Substitutions in a minibinder against a STAS domain-containing protein

The target is a STAS domain-containing protein from Chloroflexota.

Target sequence: MTDKLKITKTDGEVPVLHVAGHLDGETENMLVTEATALFNDGKKNLILELSQVDMISSAGLRAIHVIYKMFTQHPDTEKWQSEHAGETFKSPFMKLAQPSSQVHYVLSMAGFLQNIYIYPSLQEAIESFKI

Starting binder sequence: SKSNASEEAIRERAEQFLKKMREKKEILEKLSGEDMDDEDEEIAFFLEIRVEFFEDFLEQNPELKPEFLDEAEELLKKLDEFKEKRKKKKKKKQ

Structure prediction before any mutation:
């Protein structure tokens, strides 16, 4: 049923996609579509807010990885890396906020922690972009 | 110099780790059919995502530090423990 996932957007300097419900093979394309629209509109940064995510399947994890690549693997990344030489790269552009303990554990098991910043609060995620 | 040789050794270790993850994934995929259960499929998906993230990590970080490999190896151990924990739950239900 298409009502298993709801996505709402908070506009701003860093757009926030609020994800609620089940992120799985039936729903993951909804999230990819919303993120793609933001990227094509010229947005360089993105927060996925996950506090209302009840379940993530393997297909949902792949969708988050696709979005990560979209926002992270572009020409601005090369500029960022040249300006931060010697620092270990972890995406400065796409970040996750407020996963439940269960969702955080699944993200950890899938290897997200080495490549994507995950914040326990939305406020911390937003503030991470203010340097 | 020592730093160049150390970097080559660390990168070789990273490539060997990546190969190890790919081999684990392939072993699970070859068990498909009668021998592969839903948990094996889930672990294979986790390994697939981890391989892709690790490939991205290697591309993004041309200067690797050994602590990142230590962390990646520890995360793989956690995945093995996750599989064992799920197996124990199945036996308990039987």
């Amino acid at each position: 049923m298409t009502d298993k996932l709801k996505i709402t957007k908070t506009d701003g300097e860093v757009p926030v996609l609020h994800v609620a419900g089940h992120l799985d093979g039936e729903t993951e394309n909804m999230l990819v579509t919303e993120a793609t629209a933001l990227f094509n509109d010229g947005k360089k940064n993105l927060i996925l807010e996950l506090s209302q995510v009840d379940m993530i399947s393997s297909a949902g994890l792949r969708a988050i990885h696709v979005i990560y690549k979209m926002f992270t693997q572009h020409p601005d990344t090369e500029k960022w890396q040249s300006e931060h030489a010697g620092e270990t790269f972890k995406s400065p552009f796409m970040k996750l906020a407020q996963p439940s303990s269960q969702v955080h554990y699944v993200l950890s098991m899938a290897g997200f922690l080495q490549n994507i910043y995950i914040y326990p609060s939305l406020q911390e995620a937003i503030e991470s972009f203010k340097i | 110099s020592k730093s160049n040789a150390s970097e080559e050794a660390i990168r070789e270790r990273a490539e060997q780790f990546l190969k190890k993850m790919r081999e684990k994934k392939e072993i699970l995929e070859k068990l498909s059919g009668e021998d592969m259960d839903d948990e094996d499929e889930e672990i294979a998906f986790f390994l697939e995502i981890r391989v892709e993230f690790f490939e991205d990590f290697l591309e993004q970080n041309p200067e690797l530090k050994p602590e990142f490999l230590d962390e990646a190896e520890e995360l793989l151990k956690k995945l093995d423990e996750f599989k064992e924990k799920r197996k124990k739950k199945k036996k308990k239900k039987q």

All structures and binding effects described here are computed, and none is measured.

1. Glu63Val, in a binder loop, leaves predicted binding essentially unchanged, and the starting design remains the incumbent. The glutamate only grazes target Gly86, and the valine makes no lasting contact, so little appears to be at stake.

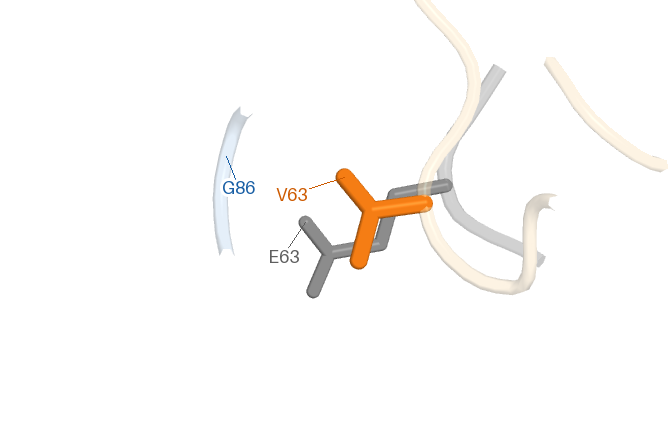
Binder substitution Glu63Val beside target Gly86, with the old side chain gray, the new one orange and target residues blue. Each close-up shows one of several predicted models, with close polar atoms joined by dashes; a bond that most other predictions lack is treated as absent in the text.

2. Phe46Ile with Glu48Ala, both in binder helix 2, ranks lower and is discarded. In the incumbent, Phe46 rests against target Leu61, Val106 and Ala110, while Glu48 forms a salt bridge with target Arg62. The variant cannot be placed reliably on the target. Reduced nonpolar coverage, the missing charge pair or both could be responsible.

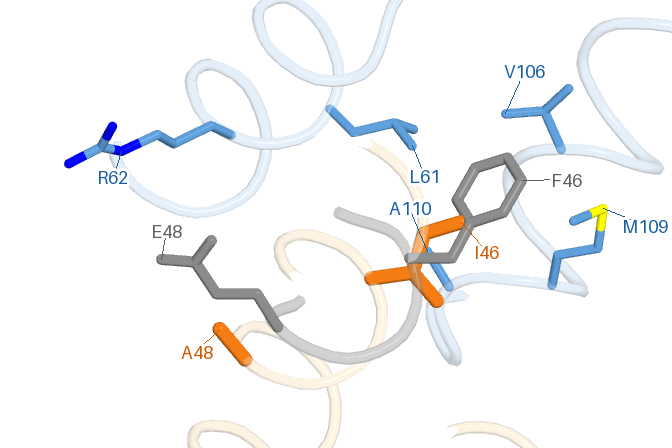
Phe46Ile and Glu48Ala with target Leu61, Arg62, Val106, Met109 and Ala110.

3. The variant carrying Glu52Lys and Lys78Arg scores far below the incumbent and is dropped. Binder Glu52, in helix 2, lies against target His65 and hydrogen-bonds to it, whereas Lys78, in helix 3, has no stable contact. The variant's binding mode is uncertain. A positive charge near target His65 and Arg62 is the likelier cause, although neither substitution is tested alone.

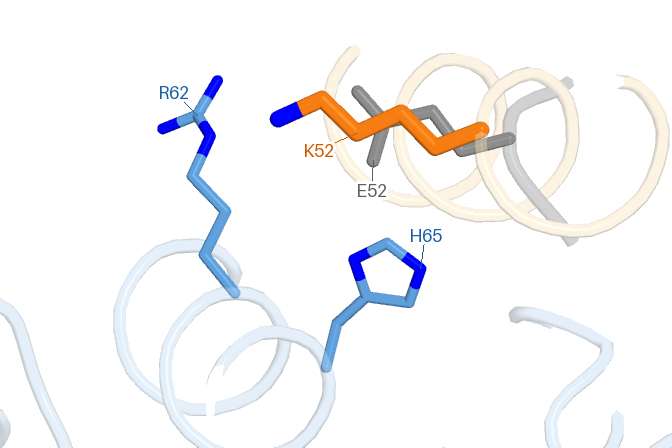
Glu52Lys with target Arg62 and His65.

4. Phe68Trp, in binder helix 3, is predicted to destabilize the complex and is not kept. Like phenylalanine, the tryptophan contacts target Thr88 and hydrogen-bonds through its backbone to target Gln114, and it adds a hydrogen bond to Thr88. Elsewhere, binder Asp56 trades its hydrogen bond to target Gln73 for contact with Lys69, and binder Asn61 leaves Thr88. The larger ring may disturb its neighbors more than its extra bond repays.

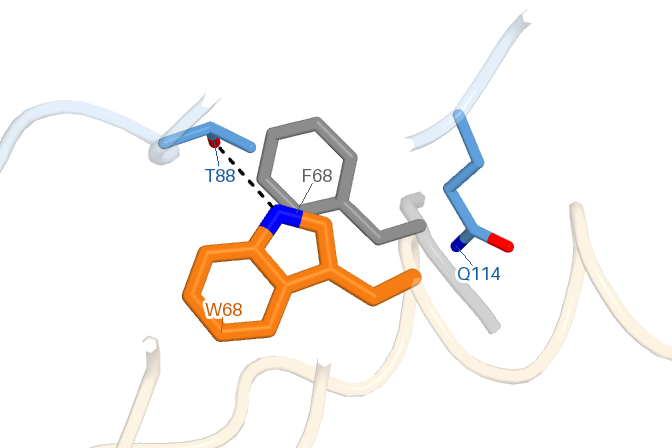
Phe68Trp with target Thr88 and Gln114.

5. Phe45Met with Pro62Arg gives a predicted gain and becomes the incumbent. In binder helix 2, Phe45 contacts only target Ser58, while the flexible methionine also reaches nonpolar Leu61. In the binder loop, arginine lies against target Gln81 and Phe89, where proline made no lasting contact. The binder shifts, gaining hydrogen bonds from Glu63 and Lys65 to the backbone of target Gly86 but losing those from Glu52 to target His65 and from the Phe53 backbone to target Asn115. Both new side chains extend the interface, so the credit cannot be divided.

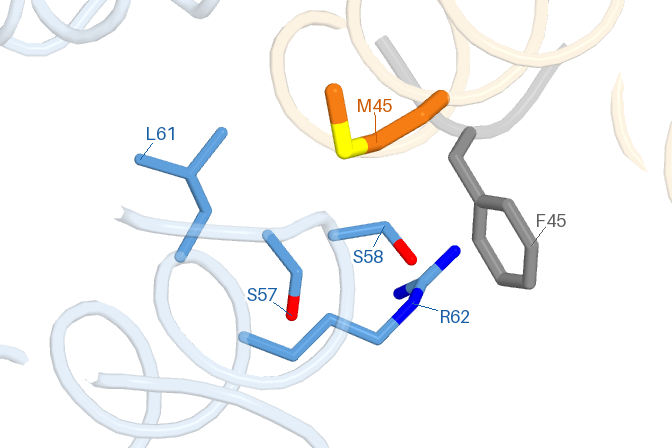
Phe45Met with target Ser57, Ser58, Leu61 and Arg62.

6. Arg50Glu and Phe53Tyr, both in helix 2, bring a large predicted loss and are rejected. Binder Arg50 contacts target Ala110, and Phe53 nestles among target His65, Tyr68, Gly111, Phe112 and Asn115. No dependable arrangement emerges for the variant. Tyrosine may force a hydroxyl into a snug, partly aromatic site, and glutamate may suit the nearby backbone carbonyls poorly.

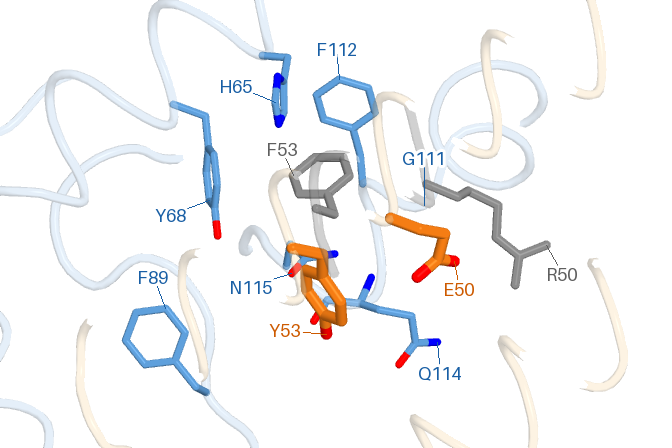
Phe53Tyr and Arg50Glu laid onto the earlier design's pose, with target residues including His65, Tyr68, Gly111, Phe112 and Asn115.

7. With Ile49Lys and Lys65Ile, predicted binding is greatly reduced, and the incumbent stands. Binder Ile49, in helix 2, sits against target Leu61 and Ala110, and binder Lys65, in the loop, hydrogen-bonds to the backbone of target Gly86. The variant's placement is unresolved. Burying a charge on this nonpolar patch is probably costly, though the loop also loses a side-chain hydrogen-bond donor.

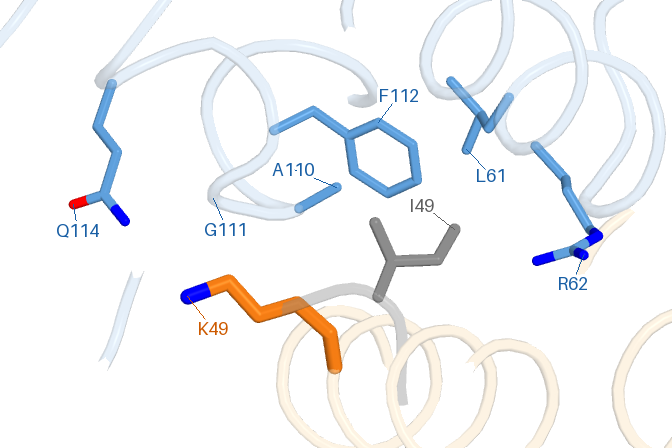
Ile49Lys with target Leu61, Arg62, Ala110, Gly111, Phe112 and Gln114.

8. Ile49Met with Arg62Val ranks lower and is set aside. Methionine keeps the contacts with target Leu61 and Ala110 and adds target Arg62, His65 and Phe112. Valine, however, gives up the binder arginine's hold on target Gln81 and Phe89. Both loop hydrogen bonds to target Gly86 disappear, and binder Phe46 leaves Leu61, while binder Asp56 gains a salt bridge with target Lys69. The loosened loop may explain the loss, but methionine could also crowd its site.

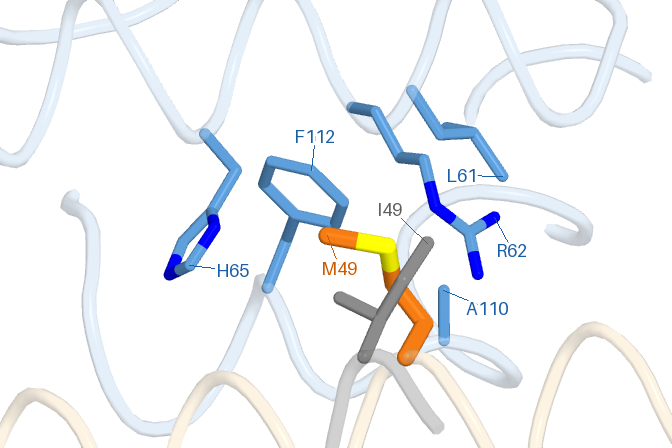
Ile49Met with target Leu61, Arg62, His65, Ala110 and Phe112.

9. Ile49Asp alone is predicted to destabilize the complex severely and is discarded. It puts a carboxylate where isoleucine meets target Leu61 and Ala110, and the variant finds no convincing position. Together with the lysine variant, this suggests that the patch accepts neither sign of charge, presumably because it cannot replace the water a charged group sheds.

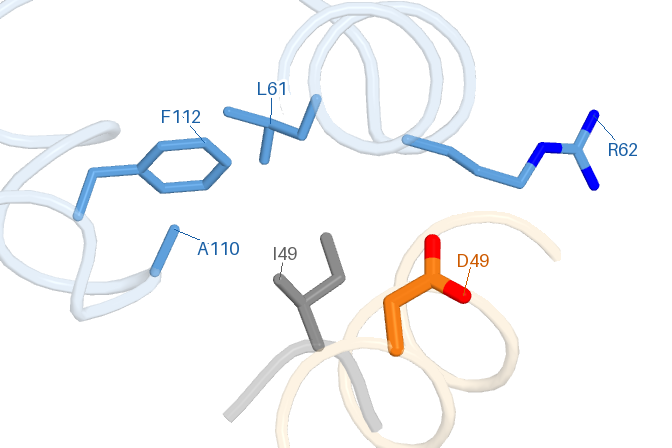
Ile49Asp with target Leu61, Arg62, Ala110 and Phe112.

10. Glu48Ile scores level with the incumbent and is not adopted. The salt bridge with target Arg62 gives way to a glancing contact, and binder Glu63 loses its bond to target Gly86. Meanwhile, binder Asp56 gains a hydrogen bond to target His65 and a salt bridge with target Lys69. The Glu48 charge pair thus seems dispensable or replaceable, pointing to Phe46Ile as the likelier liability in variant 2.

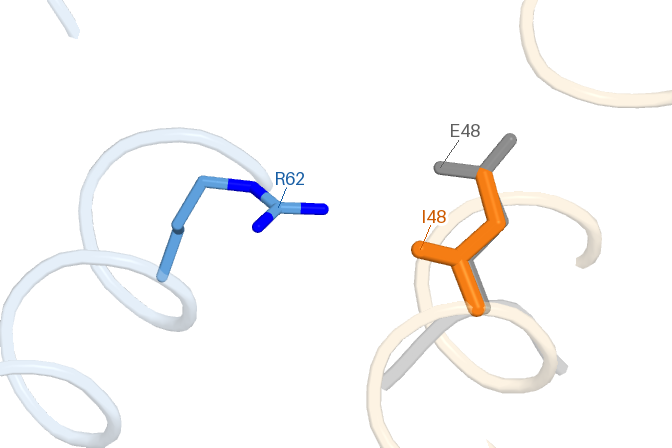
Glu48Ile beside target Arg62.

11. Phe46Leu combined with Arg62Gly ranks much lower and is dropped. In the incumbent, binder Phe46 spans target Leu61, Val106, Met109 and Ala110, and binder Arg62 contacts target Gln81 and Phe89. The modelled complex is too uncertain to assign new contacts. Leucine, like isoleucine, may cover too little of this broad nonpolar surface, while glycine removes a contacting side chain and probably makes the loop more mobile.

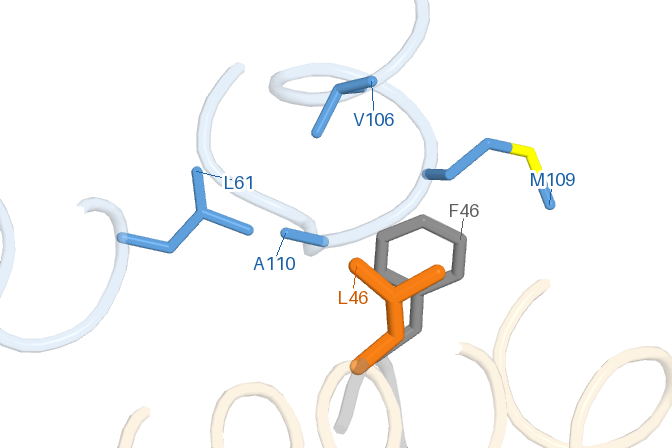
Phe46Leu with target Leu61, Val106, Met109 and Ala110.

12. Phe57Leu with Lys65Ile yields a predicted loss and is not retained. In binder helix 2, Phe57 lies against target Phe89, whereas leucine merely brushes target Gln114 and Asn115. Isoleucine forfeits the hydrogen bond to target Gly86. The binder moves, forming hydrogen bonds from Glu42 to target Ser58, while binder Met45, Phe46 and Ile49 lose target Leu61, Val106 and Ala110, respectively. The new polar bonds apparently do not make up for the lost nonpolar packing.

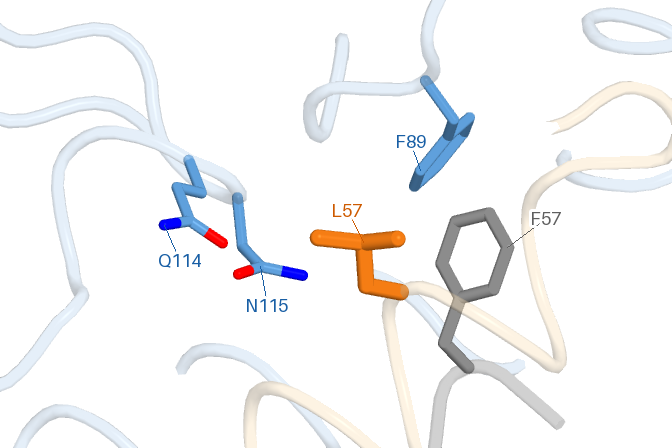
Phe57Leu with target Phe89, Gln114 and Asn115.

13. Gln60Arg, at the end of binder helix 2, is predicted to stabilize the complex and is carried forward. Arginine preserves the glutamine's contact with target Gln73 and adds a salt bridge with target Glu78. Hydrogen bonds also return between binder Glu52 and target His65, and between the binder Phe68 backbone and target Gln114. The longer, charged side chain plausibly suits this polar edge of the site.

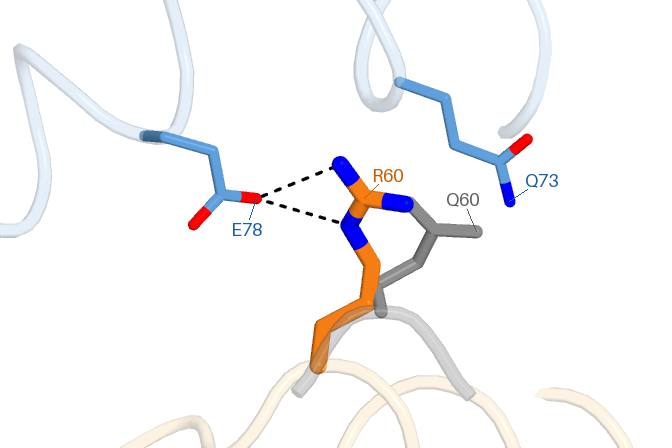
Gln60Arg with target Gln73 and Glu78.

14. The combination of Ile43Trp, Phe68Met and Leu75Phe scores above the incumbent and replaces it. In helix 2, Trp43 reaches target Met109, where isoleucine had no stable contact. In helix 3, Phe75 also meets Met109, whereas leucine contacted target Gln114. Met68 keeps the backbone bond to Gln114 and packs against target Thr88 instead. Binder Arg50 gains hydrogen bonds to the backbone of target Ser108 and Ala110, although some packing by binder Phe46, Ile49 and Arg50 is lost. Enclosing the target methionine with aromatic rings is a plausible benefit, but no substitution is isolated.

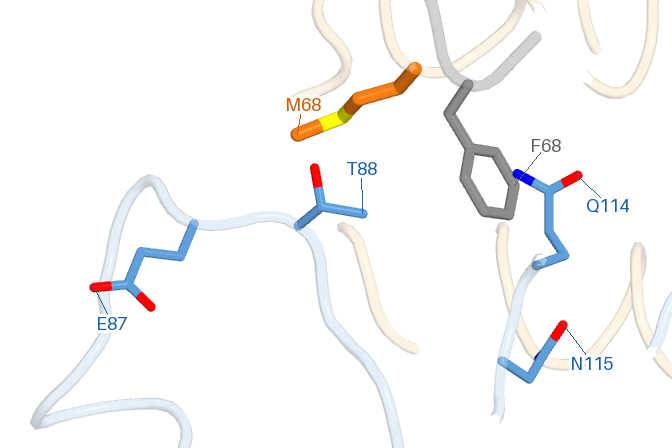
Phe68Met with target Glu87, Thr88, Gln114 and Asn115.

15. Glu52Gly, Phe54Asn and Arg60Met, all in helix 2, produce no appreciable predicted change and are not kept. Glycine loses the hydrogen bond to target His65, and position 54 only skims target Gln114 with either residue. In this incumbent, binder Arg60 hydrogen-bonds to target Gln81 and the Thr72 backbone, rather than pairing with Glu78. Methionine retains only a backbone bond to Gln81 and contact with target Phe89. New packing against target Ala110, Thr88 and Gln114 may offset the losses. Since Glu52 can be removed here, variant 3 may have suffered more from introducing lysine than from losing glutamate.

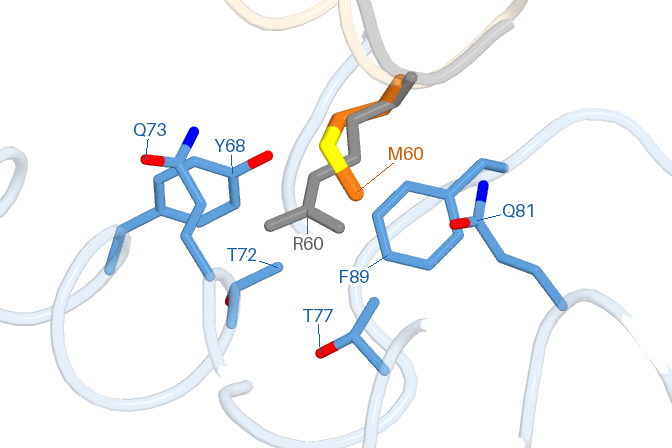
Arg60Met with target Tyr68, Thr72, Gln73, Thr77, Gln81 and Phe89.

16. Lys78Leu, in binder helix 3, ranks alongside the incumbent, which stays. Both side chains rest against target Met109, suggesting that the hydrocarbon portion of lysine already supplies what leucine offers.

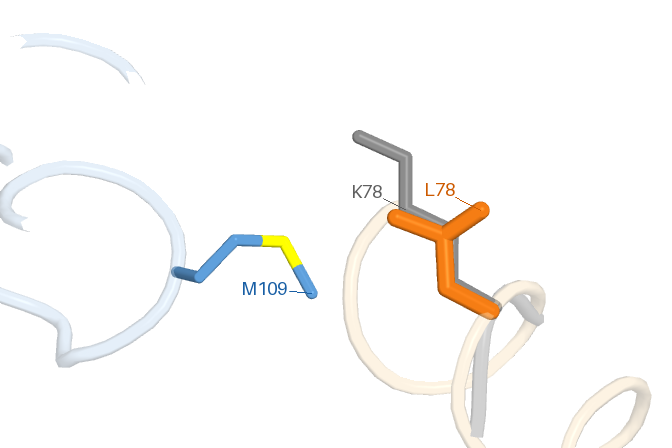
Lys78Leu beside target Met109.

17. Predicted binding is about the same with Glu52Asp, Asp56Thr and Glu71Asp, and the incumbent is retained. Binder Asp52 preserves the hydrogen bond to target His65, Thr56 loses contact with target Tyr68, and Asp71, in helix 3, sits more firmly against target Gln114. Binder Phe53 loses its backbone bond to target Asn115 and its contact with Ile116, while binder Arg50 trades a backbone bond to target Ala110 for packing. These small exchanges appear to balance.

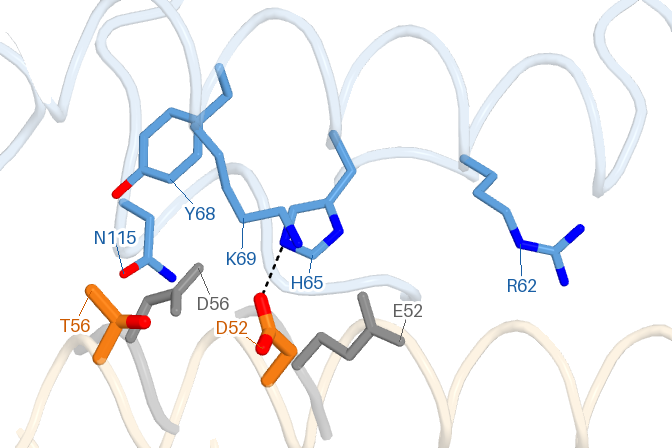
Glu52Asp and Asp56Thr with target Arg62, His65, Tyr68, Lys69 and Asn115.

18. Met45His scores below the incumbent and is rejected. Methionine lies along target Ser57, Ser58 and Leu61, but histidine scarcely reaches Ser58. Binder Glu42 takes up contacts with both serines, while binder Trp43, Phe46 and Ile49 lose target Met109, Val106 and Ala110, respectively. Neither histidine nor the original phenylalanine reaches Leu61, so a flexible nonpolar chain seems to fit better than a ring.

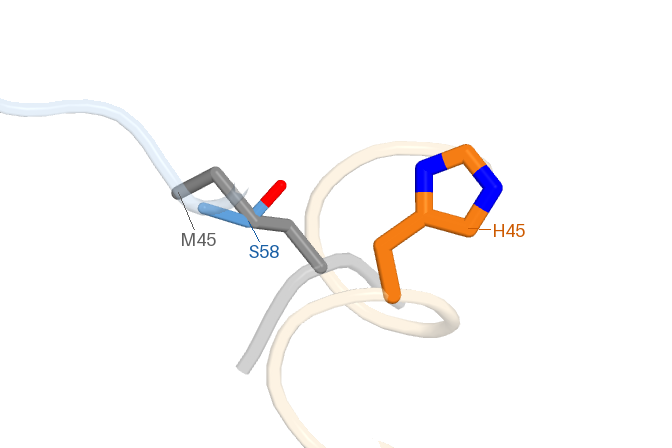
Met45His beside target Ser58, with the old binder laid onto the new pose.

19. Ala9Lys with Asp56Thr shows no clear predicted gain or loss and is not adopted. Position 9, in binder helix 1, makes no lasting target contact with either residue. Threonine here maintains the aspartate's contact with target Tyr68, while binder Phe53 again loses its links to target Asn115 and Ile116. Both Thr56 variants suggest that this position need not be acidic.

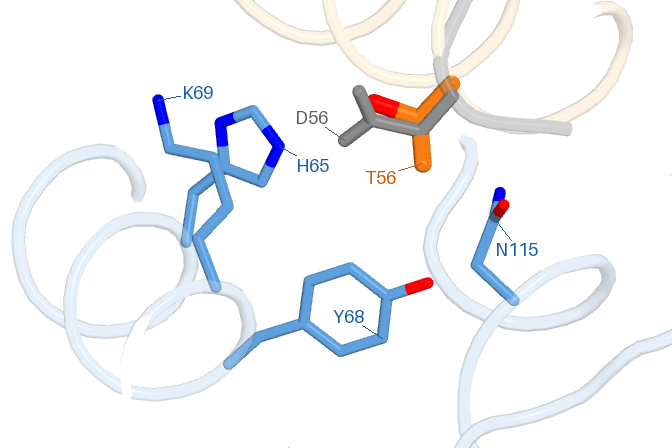
Asp56Thr with target His65, Tyr68, Lys69 and Asn115.

The best design overall is variant 14, which carries Ile43Trp, Phe45Met, Gln60Arg, Pro62Arg, Phe68Met and Leu75Phe. It ranks far above the starting design, and its interface is predicted with confidence.

Final binder sequence: SKSNASEEAIRERAEQFLKKMREKKEILEKLSGEDMDDEDEEWAMFLEIRVEFFEDFLERNRELKPEMLDEAEEFLKKLDEFKEKRKKKKKKKQ

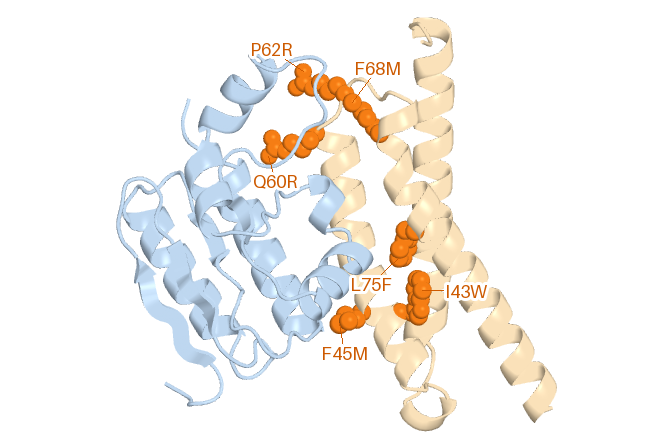
The whole final complex, with the target pale blue, the binder pale orange and side chains that differ from the start as orange spheres.

The predictions favor a binder whose helix 2 covers the target's Leu61, Val106, Met109, Ala110 and Phe112 with nonpolar side chains: flexible methionine at 45, phenylalanine at 46 and 53, and isoleucine at 49. Aromatic residues at binder positions 43 and 75 flank target Met109, and binder Arg50 bonds to the adjacent target backbone. At the other end, the favored design has phenylalanine at 57, arginine at 60 and 62, lysine at 65 to bond with target Gly86, and methionine at 68 against target Thr88. Many of these preferences rest on combined substitutions. Binder positions 48, 56 and 78 appear more permissive, as does 52 with aspartate or glycine.

The predictions argue most directly against aspartate at binder position 49, histidine at 45 and tryptophan at 68. With less certainty, they also disfavor lysine at 49 or 52, smaller aliphatic residues at 46 or 57, glutamate at 50 paired with tyrosine at 53, and replacing the long basic loop side chains at 62 and 65 with short or nonpolar ones.